# A helical minibinder on a tyrosine recombinase

The surface this binder covers is built from several helices and neighbouring loops, with hydrophobic side chains lying among polar and charged ones. It belongs to a tyrosine-type recombinase/integrase from Actinomycetes, and the sequence shown may be one domain of that protein.

Target sequence: MPSVNSRTIKFVVALVALLRCTGIRIGEGLGLHREDMHFLTRSEIFGCQITGPHVHVRRRLNPNGALAKSAYSRWIPVTEQVVGLYADYQYERGQVSAAEMTDMVFVNLFRAPLGRPMTYHNAKDMFDRLARRAGFPARPHMLRHSAATSWIRSGVPEDVAQHLLGHVSRSSMQPYLHPTEGDMREAVESTARRTREARR

Starting binder, 81 residues: PLTPEEFVDKIDKSFKKTKDYDLLWDLTVDIIRETKDEKIQIFYLLILAAVIELQDKPDATDEDFDKMIKQFRKIAKELAQ

Predicted starting complex, target first:
């Protein structure tokens, strides 16, 4: 069965992949609830009309102090890679009965008391400890994200990128410039598709 | 299955052909998921972190990438001992 290090690795990879894919801030990521993760084909059961896997980023106060600092609540498409990595993590989260007491996605799986919502400090400390236990001296910043850079290099329109990042675009007062669901899905998927093709 | 040294050589070649850090990300995530040895998984996680840092650095150069590869190749050799 998975060790504490295996759980930690799955936590870190899921968190980092989510941040990178969506461009959300670490506080937004650590503030996600399981109900926000609409990775099923049909989200109508949750009252959601958005098709395809996606995550809702909501403005709320959380028990771990995580707070979304974006201008508004939004949703962001995710890739199949993120869905798979999330599933790997969720399996490990499910092995910790104390985690049933919270709806927060990211919980402590590596150091007692287990199952409590993760803070930014906990997440940073967790990665630092993992590297030290393995004897590696370098600790790069895993919690930064680069989705905006990838979107710009892929030619994603500025208004789509600004919306995905939760920024107020220069055109936010002109409703006809708001990105469609298809624009947002294509921005995320075109980046992933280009990378898969280059792997060949 | 690739050894750590073979993987470092693979990402070195892949970047030199494509200049694509997103490709390096995908290759490294895949090998993390395929690797059972936790110490080797942590090694690959550190590569993942370095890829992210270089991708996010606006003034990163090919020399920065080469330094990263040299460092990880050295660590990969130590893992084999």
């Amino acid at each position: 069965m998975p060790s504490v290090n295996s759980r930690t690795i799955k936590f870190v990879v899921a968190l980092v992949a989510l941040l990178r894919c969506t461009g959300i801030r670490i506080g937004e990521g650590l503030g996600l609830h399981r109900e926000d993760m609409h990775f099923l084909t049909r989200s109508e059961i949750f009252g959601c009309q958005i098709t395809g896997p996606h995550v809702h980023v909501r403005r709320r106060l959380n028990p771990n102090g995580a707070l979304a600092k974006s201008a508004y609540s939004r949703w962001i498409p995710v890739t199949e890679q993120v869905v798979g990595l999330y599933a790997d993590y969720q399996y490990e989260r499910g092995q910790v009965s104390a985690a049933e007491m919270t709806d927060m996605v990211f919980v402590n799986l590596f150091r007692a008391p287990l199952g409590r919502p993760m803070t930014y400090h906990n997440a940073k400390d967790m990665f630092d400890r993992l590297a030290r236990r393995a004897g590696f001296p370098a600790r790069p910043h895993m919690l930064r994200h680069s989705a905006a850079t990838s979107w710009i290099r892929s030619g994603v329109p500025e208004d789509v990128a600004q919306h995905l990042l939760g920024h107020v675009s220069r055109s936010s007062m002109q409703p006809y410039l708001h990105p469609t669901e298809g624009d947002m899905r294509e921005a995320v998927e075109s980046t992933a598709r280009r990378t898969r093709e280059a792997r060949r | 299955p690739l050894t750590p040294e073979e993987f470092v050589d693979k990402i070195d070649k892949s970047f030199k052909k494509t200049k694509d850090y997103d490709l390096l990300w995908d290759l490294t995530v895949d090998i993390i998921r395929e690797t059972k040895d936790e110490k080797i998984q942590i090694f690959y996680l550190l590569i993942l972190a370095a890829v992210i840092e270089l991708q996010d650095k606006p003034d990163a150069t090919d020399e920065d990438f080469d330094k990263m590869i040299k460092q990880f190749r050295k660590i990969a050799k130590e893992l084999a001992q």

None of these binders has been made or assayed, so every structure and binding effect is a prediction. Each candidate carries mutations in the binder and is compared with the running best, initially the starting design.

## Helix 2 and its neighbours

Mutating isoleucine 32 to tryptophan gives a candidate that scores far below the running best. Ile32, in binder helix 2, rests against target Val13, and the mutant has no reliable bound model. The indole is probably too large for this space.

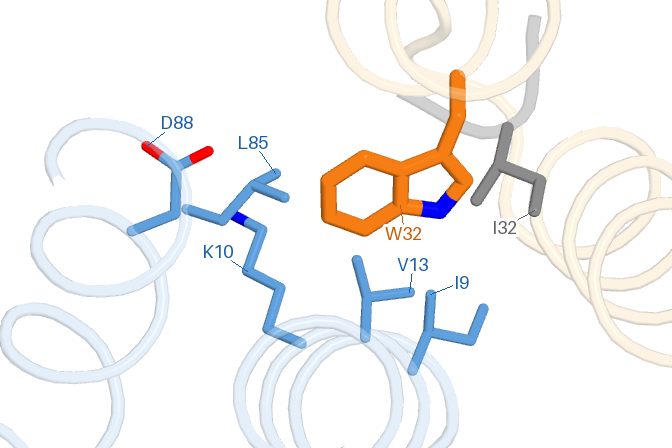
Isoleucine 32 to tryptophan, with the old side chain gray, the new one orange, and target residues including Val13 and Leu85 blue. The close-ups each come from a single predicted structure, whose polar contacts are dashed; some don't hold up in repeat predictions, and the text doesn't count them.

Arginine 33 to lysine, with glutamine 41 to methionine, has a strongly negative predicted effect. Binder Arg33 lies against target Leu85 and forms a salt bridge with target Asp88, while Gln41 in binder helix 3 meets target Ile9. The mutant cannot be placed with confidence. Lysine's shorter reach may matter, but either mutation could be responsible.

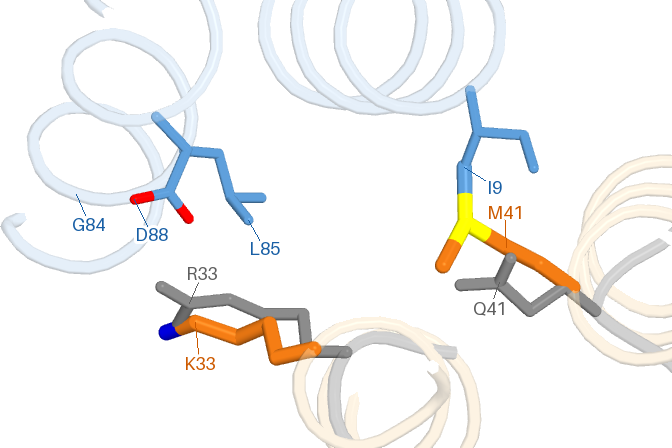
Arginine 33 to lysine and glutamine 41 to methionine, with target Ile9, Leu85 and Asp88.

A candidate combining leucine 27 to valine, glutamate 38 to phenylalanine and leucine 48 to asparagine scores far below the running best. Binder Leu27 originally touches target Arg199, and binder Glu38 hydrogen-bonds to target Ser3. Binder Leu48 has no steady target partner, so a polar replacement might disturb the binder's own fold. Without a dependable model of the complex, the cause stays open.

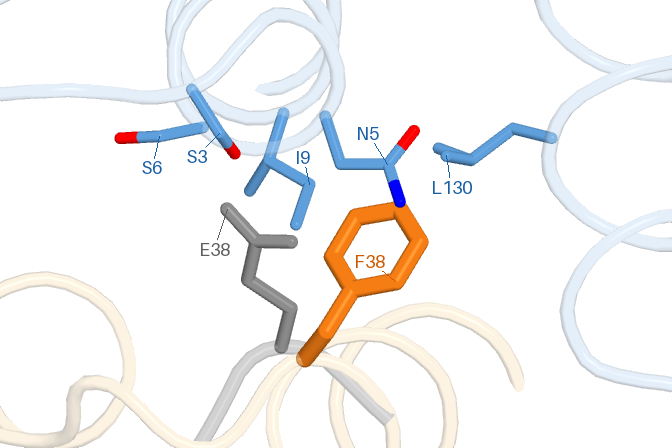
Glutamate 38 to phenylalanine, overlaid on the earlier design's pose, with target Ser3, Asn5 and Ser6.

For aspartate 30 to glutamate plus glutamate 53 to leucine, the predicted effect is negative. Binder Glu30 preserves the salt bridge to target Arg199, and position 53, previously without steady contact, now meets target Ala131, Phe136, Ala138 and Met142. However, binder Asp20 and Asp22 lose their salt bridges to target Arg194, and the hydrogen bond to target Ser3 disappears. These losses may outweigh the added packing.

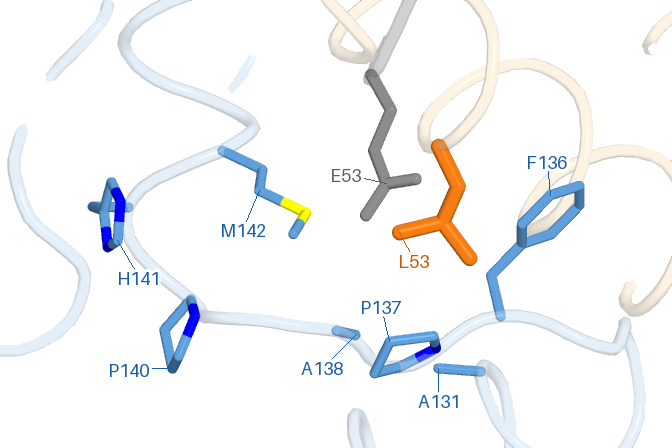
Glutamate 53 to leucine, with target Ala131, Phe136, Ala138 and Met142.

With arginine 33 to leucine and leucine 46 to aspartate, the binder scores far below the running best. No credible bound arrangement emerges. Leucine cannot pair with target Asp88, and aspartate puts a charge where binder Leu46 lay against target Phe136. Either change could be costly.

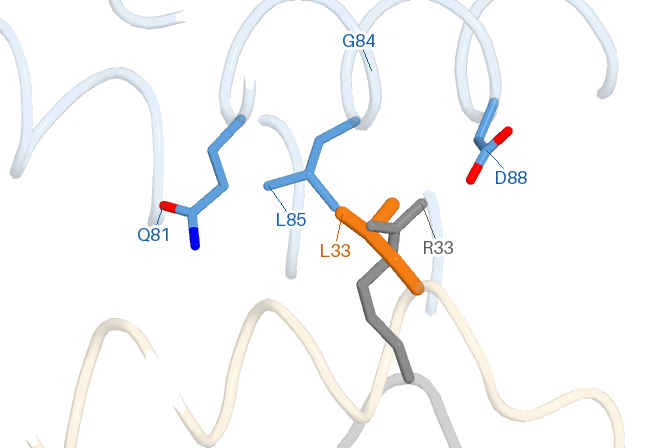
Arginine 33 to leucine, with target Leu85 and Asp88.

Valine 29 to isoleucine scores about level with the running best and is not retained. Binder Val29 touches target Gln81 and Leu85, whereas isoleucine keeps only the latter. Elsewhere, binder Leu79 reaches target Phe136. The extra carbon seems tolerated, without clear benefit.

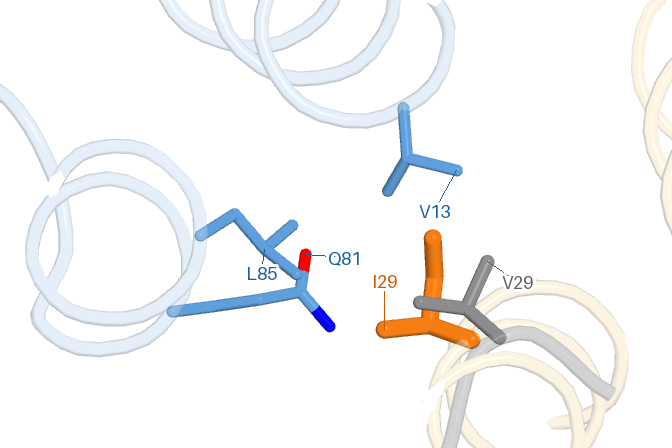
Valine 29 to isoleucine, with target Val13, Gln81 and Leu85.

Arginine 33 to isoleucine, paired with isoleucine 75 to arginine, has a large negative predicted effect. The binder's placement becomes uncertain. Isoleucine cannot supply the salt bridge to target Asp88, while a charge at position 75, which has no steady target contact, might unsettle binder helix 4.

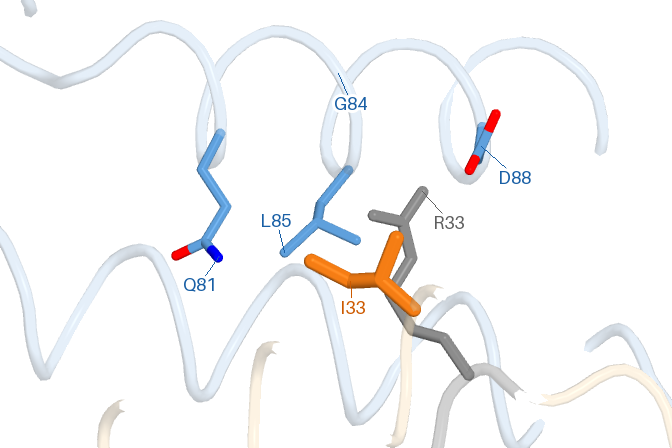
Arginine 33 to isoleucine, with target Gly84, Leu85 and Asp88.

Aspartate 26 to valine together with arginine 33 to valine scores far below the running best. The polar groups that engage target Gln81 and Asp88 are gone, and no trustworthy complex is predicted. Each candidate lacking binder Arg33 fares badly, which suggests that it matters, although none changes it alone.

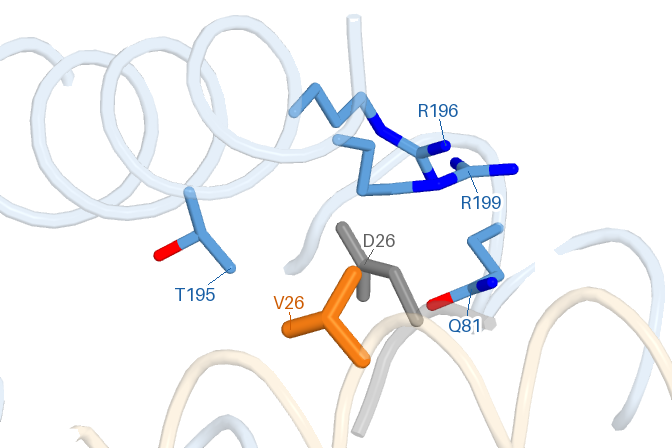
Aspartate 26 to valine, with target Gln81, Thr195 and Arg199.

## The end of helix 3

Aspartate 56 to serine has a strongly positive predicted effect, and this candidate becomes the running best. Binder Asp56 only grazes target His145, Ser146 and Thr149, whereas serine settles against target Met142. Binder Ile42, Ile52 and Gln55 gain contacts with target Val4, Met142 and Thr149, respectively, although binder Asp26 and Glu38 let go of target Thr195 and Ser3. A small neutral residue plausibly lets helix 3 sit closer without the cost of stripping water from a carboxylate.

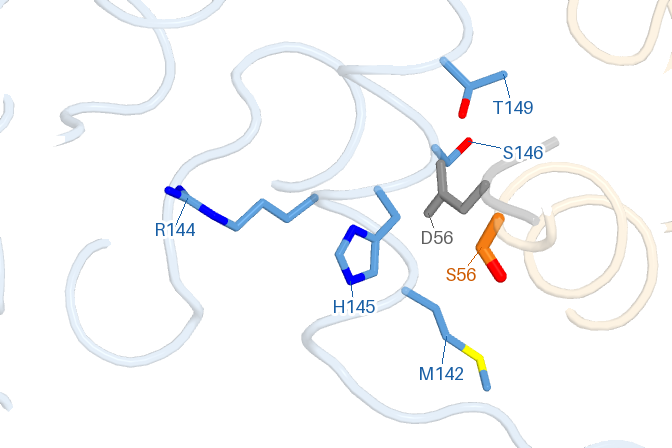
Aspartate 56 to serine, with target Met142, His145, Ser146 and Thr149.

## Around target Gln81 and Arg20

Aspartate 26 to isoleucine scores below the running best, which now carries Ser56. Binder Asp26 hydrogen-bonds to target Gln81, but isoleucine merely brushes it. Losing that polar pairing is the likely cost.

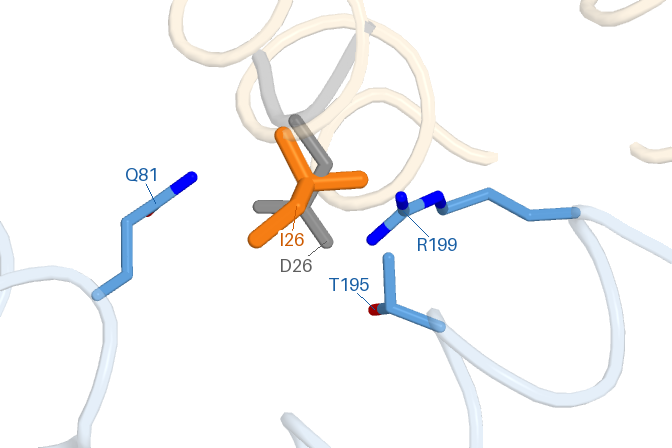
Aspartate 26 to isoleucine, with target Gln81, Thr195 and Arg199.

The predicted effect of tryptophan 25 to alanine is strongly negative. Binder Trp25 covers target Val16, Ala17 and Arg20 and hydrogen-bonds to target Gln81. The mutant has no convincing bound position, presumably because a methyl group leaves this surface uncovered.

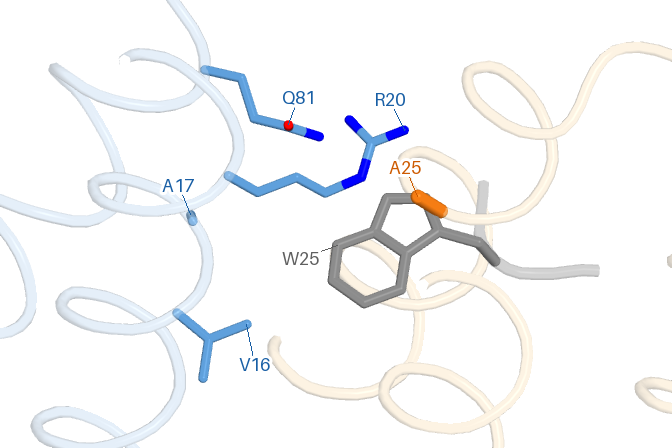
Tryptophan 25 to alanine, with target Val16, Ala17, Arg20 and Gln81.

## The face of helix 3 and its flanks

Isoleucine 42 to leucine, with alanine 60 to threonine, scores above the running best, and both mutations are carried forward. Binder residue 42 touches target Val4 before and after, and loop residue 60 has no steady target contact in either form. Binder Gln71 gains packing against target Phe136. These contacts do not reveal which mutation helps.

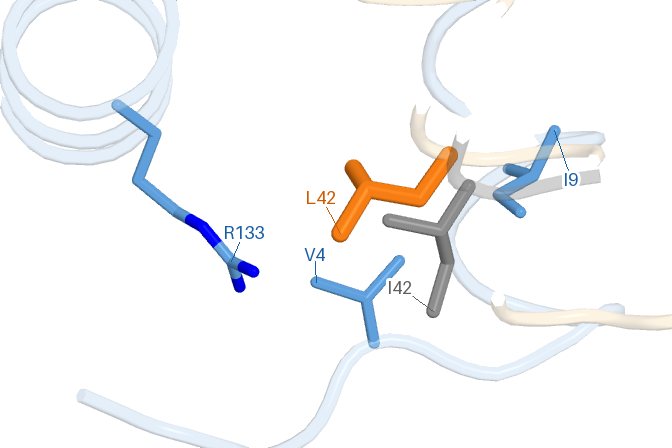
Isoleucine 42 to leucine, with target Val4, Ile9 and Arg133.

Together, tryptophan 25 to tyrosine, alanine 49 to leucine and glutamine 71 to lysine have a positive predicted effect, and all three join the running best. Binder Tyr25 keeps only the contact with target Arg20. Where binder Ala49 scarcely reached the target, leucine lies against target Leu130 and Met142. Binder Lys71 preserves the contacts with target Phe136 and the Ala134 backbone, and adds a hydrogen bond to the backbone of target Gly135.

Binder Ser56 also gains target His145 and Ser146, while binder Leu45 leaves target Leu130. Better filling around position 49 may offset the smaller ring at 25, but no mutation can be credited alone.

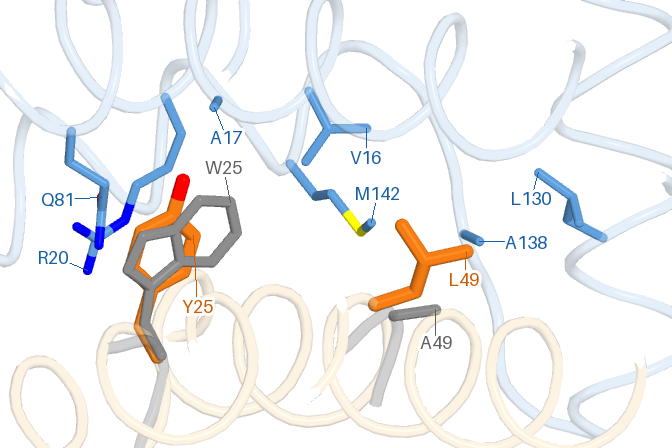
Tryptophan 25 to tyrosine and alanine 49 to leucine, with target Arg20, Leu130 and Met142.

Leucine 49 to methionine has an essentially neutral predicted effect, so leucine stays. Methionine keeps target Met142 and trades target Leu130 for Phe136. Binder Glu53 and Ser56 gain polar contacts with target Arg139, but binder Ala50 and Met68 lose target Phe136. The exchanges appear to balance.

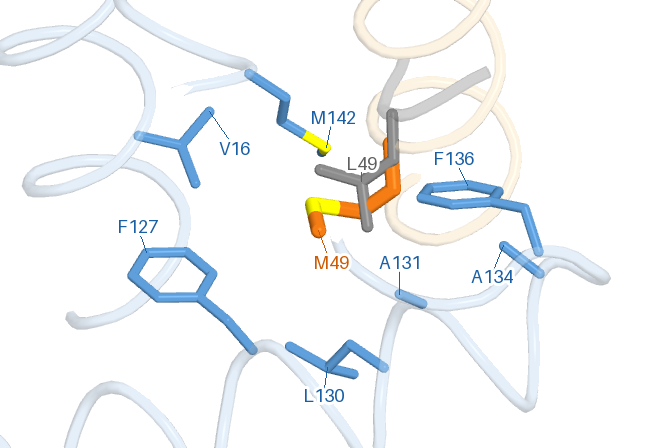
Leucine 49 to methionine, with target Leu130, Phe136 and Met142.

Glutamine 41 to asparagine scores roughly even with the running best and is set aside. Both amides rest against target Ile9, suggesting that the shorter one reaches far enough.

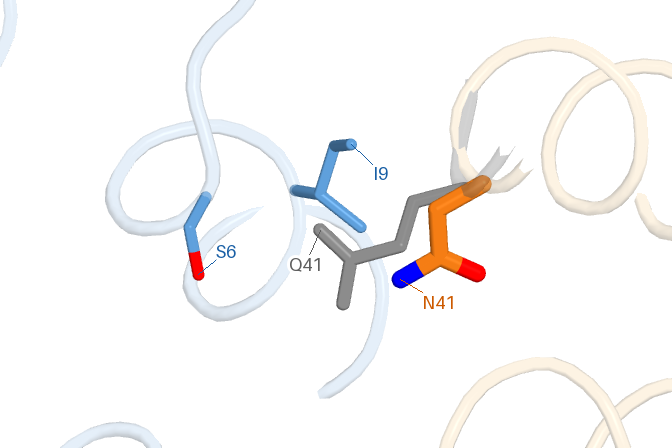
Glutamine 41 to asparagine, with target Ser6 and Ile9.

The candidate with isoleucine 52 to arginine and serine 56 to proline scores below the running best. Binder Ile52 touches target Met142 and Leu143; arginine keeps the latter but brings its positive charge close to target Arg20. Proline retains serine's partners. Binder Gln55 loses its hydrogen bond to target Arg20 and its contact with target Thr149, although binder Glu53 gains a salt bridge to target Arg139. Charge repulsion is a plausible cause, as is proline straining the helix.

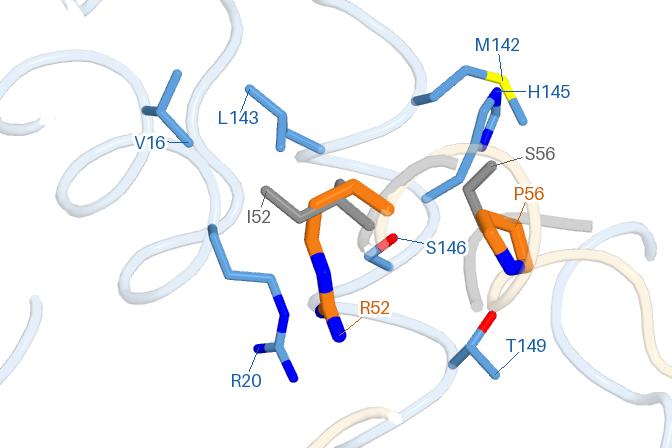
Isoleucine 52 to arginine and serine 56 to proline, with target Arg20, Met142, Leu143 and His145.

For leucine 42 to methionine with glutamate 53 to arginine, the predicted effect is about neutral, and neither is kept. Binder residue 42 shifts from target Val4 to Ile9 and Arg133. Binder Arg53 retains target Pro137 and Met142, adding target Phe136 and a hydrogen bond to the Pro137 backbone. Perhaps offsetting this, binder Met68 loses target Phe136 and binder Lys71 loses its bond to target Gly135.

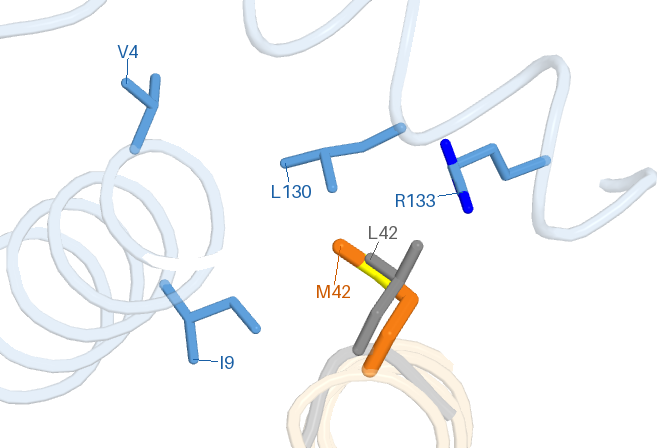
Leucine 42 to methionine, with target Val4, Ile9 and Arg133.

## The whole interface

The best design of the series carries Tyr25, Leu42, Leu49, Ser56, Thr60 and Lys71. It scores far above the start, and its interface is predicted with confidence.

Final binder: PLTPEEFVDKIDKSFKKTKDYDLLYDLTVDIIRETKDEKIQLFYLLILLAVIELQSKPDTTDEDFDKMIKKFRKIAKELAQ

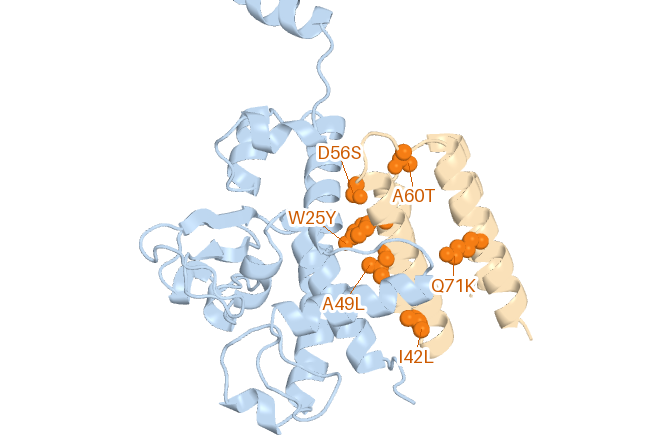
The final complex, with the target pale blue, the binder pale orange and side chains that differ from the start as orange spheres.

On binder helix 2, the predictions favor an aromatic ring at 25 against target Arg20, aspartate at 26 for target Gln81, and moderate aliphatic residues at 29 and 32 for target Leu85 and Val13. Arginine at 33 is probably preferred opposite target Asp88. Binder Asp22 and Gln55, never varied, give target Arg20 its polar partners.

On binder helix 3, they favor hydrophobic residues at 42, 46, 49 and 52, facing target Val4 and the stretch from Leu130 to Leu143, and, most clearly, a small neutral serine at 56. Binder helix 4 adds Met68, Lys71 and Phe72 around target Phe136. Conservative mutations at binder positions 29, 41 and 49 change little.

The predictions argue against great bulk at binder position 32, a tiny residue at 25, a hydrophobic one at 26 and aspartate at 56. Less certainly, because the evidence comes from combined mutations, they also disfavor replacing binder Arg33 or placing charge at 46 or 52.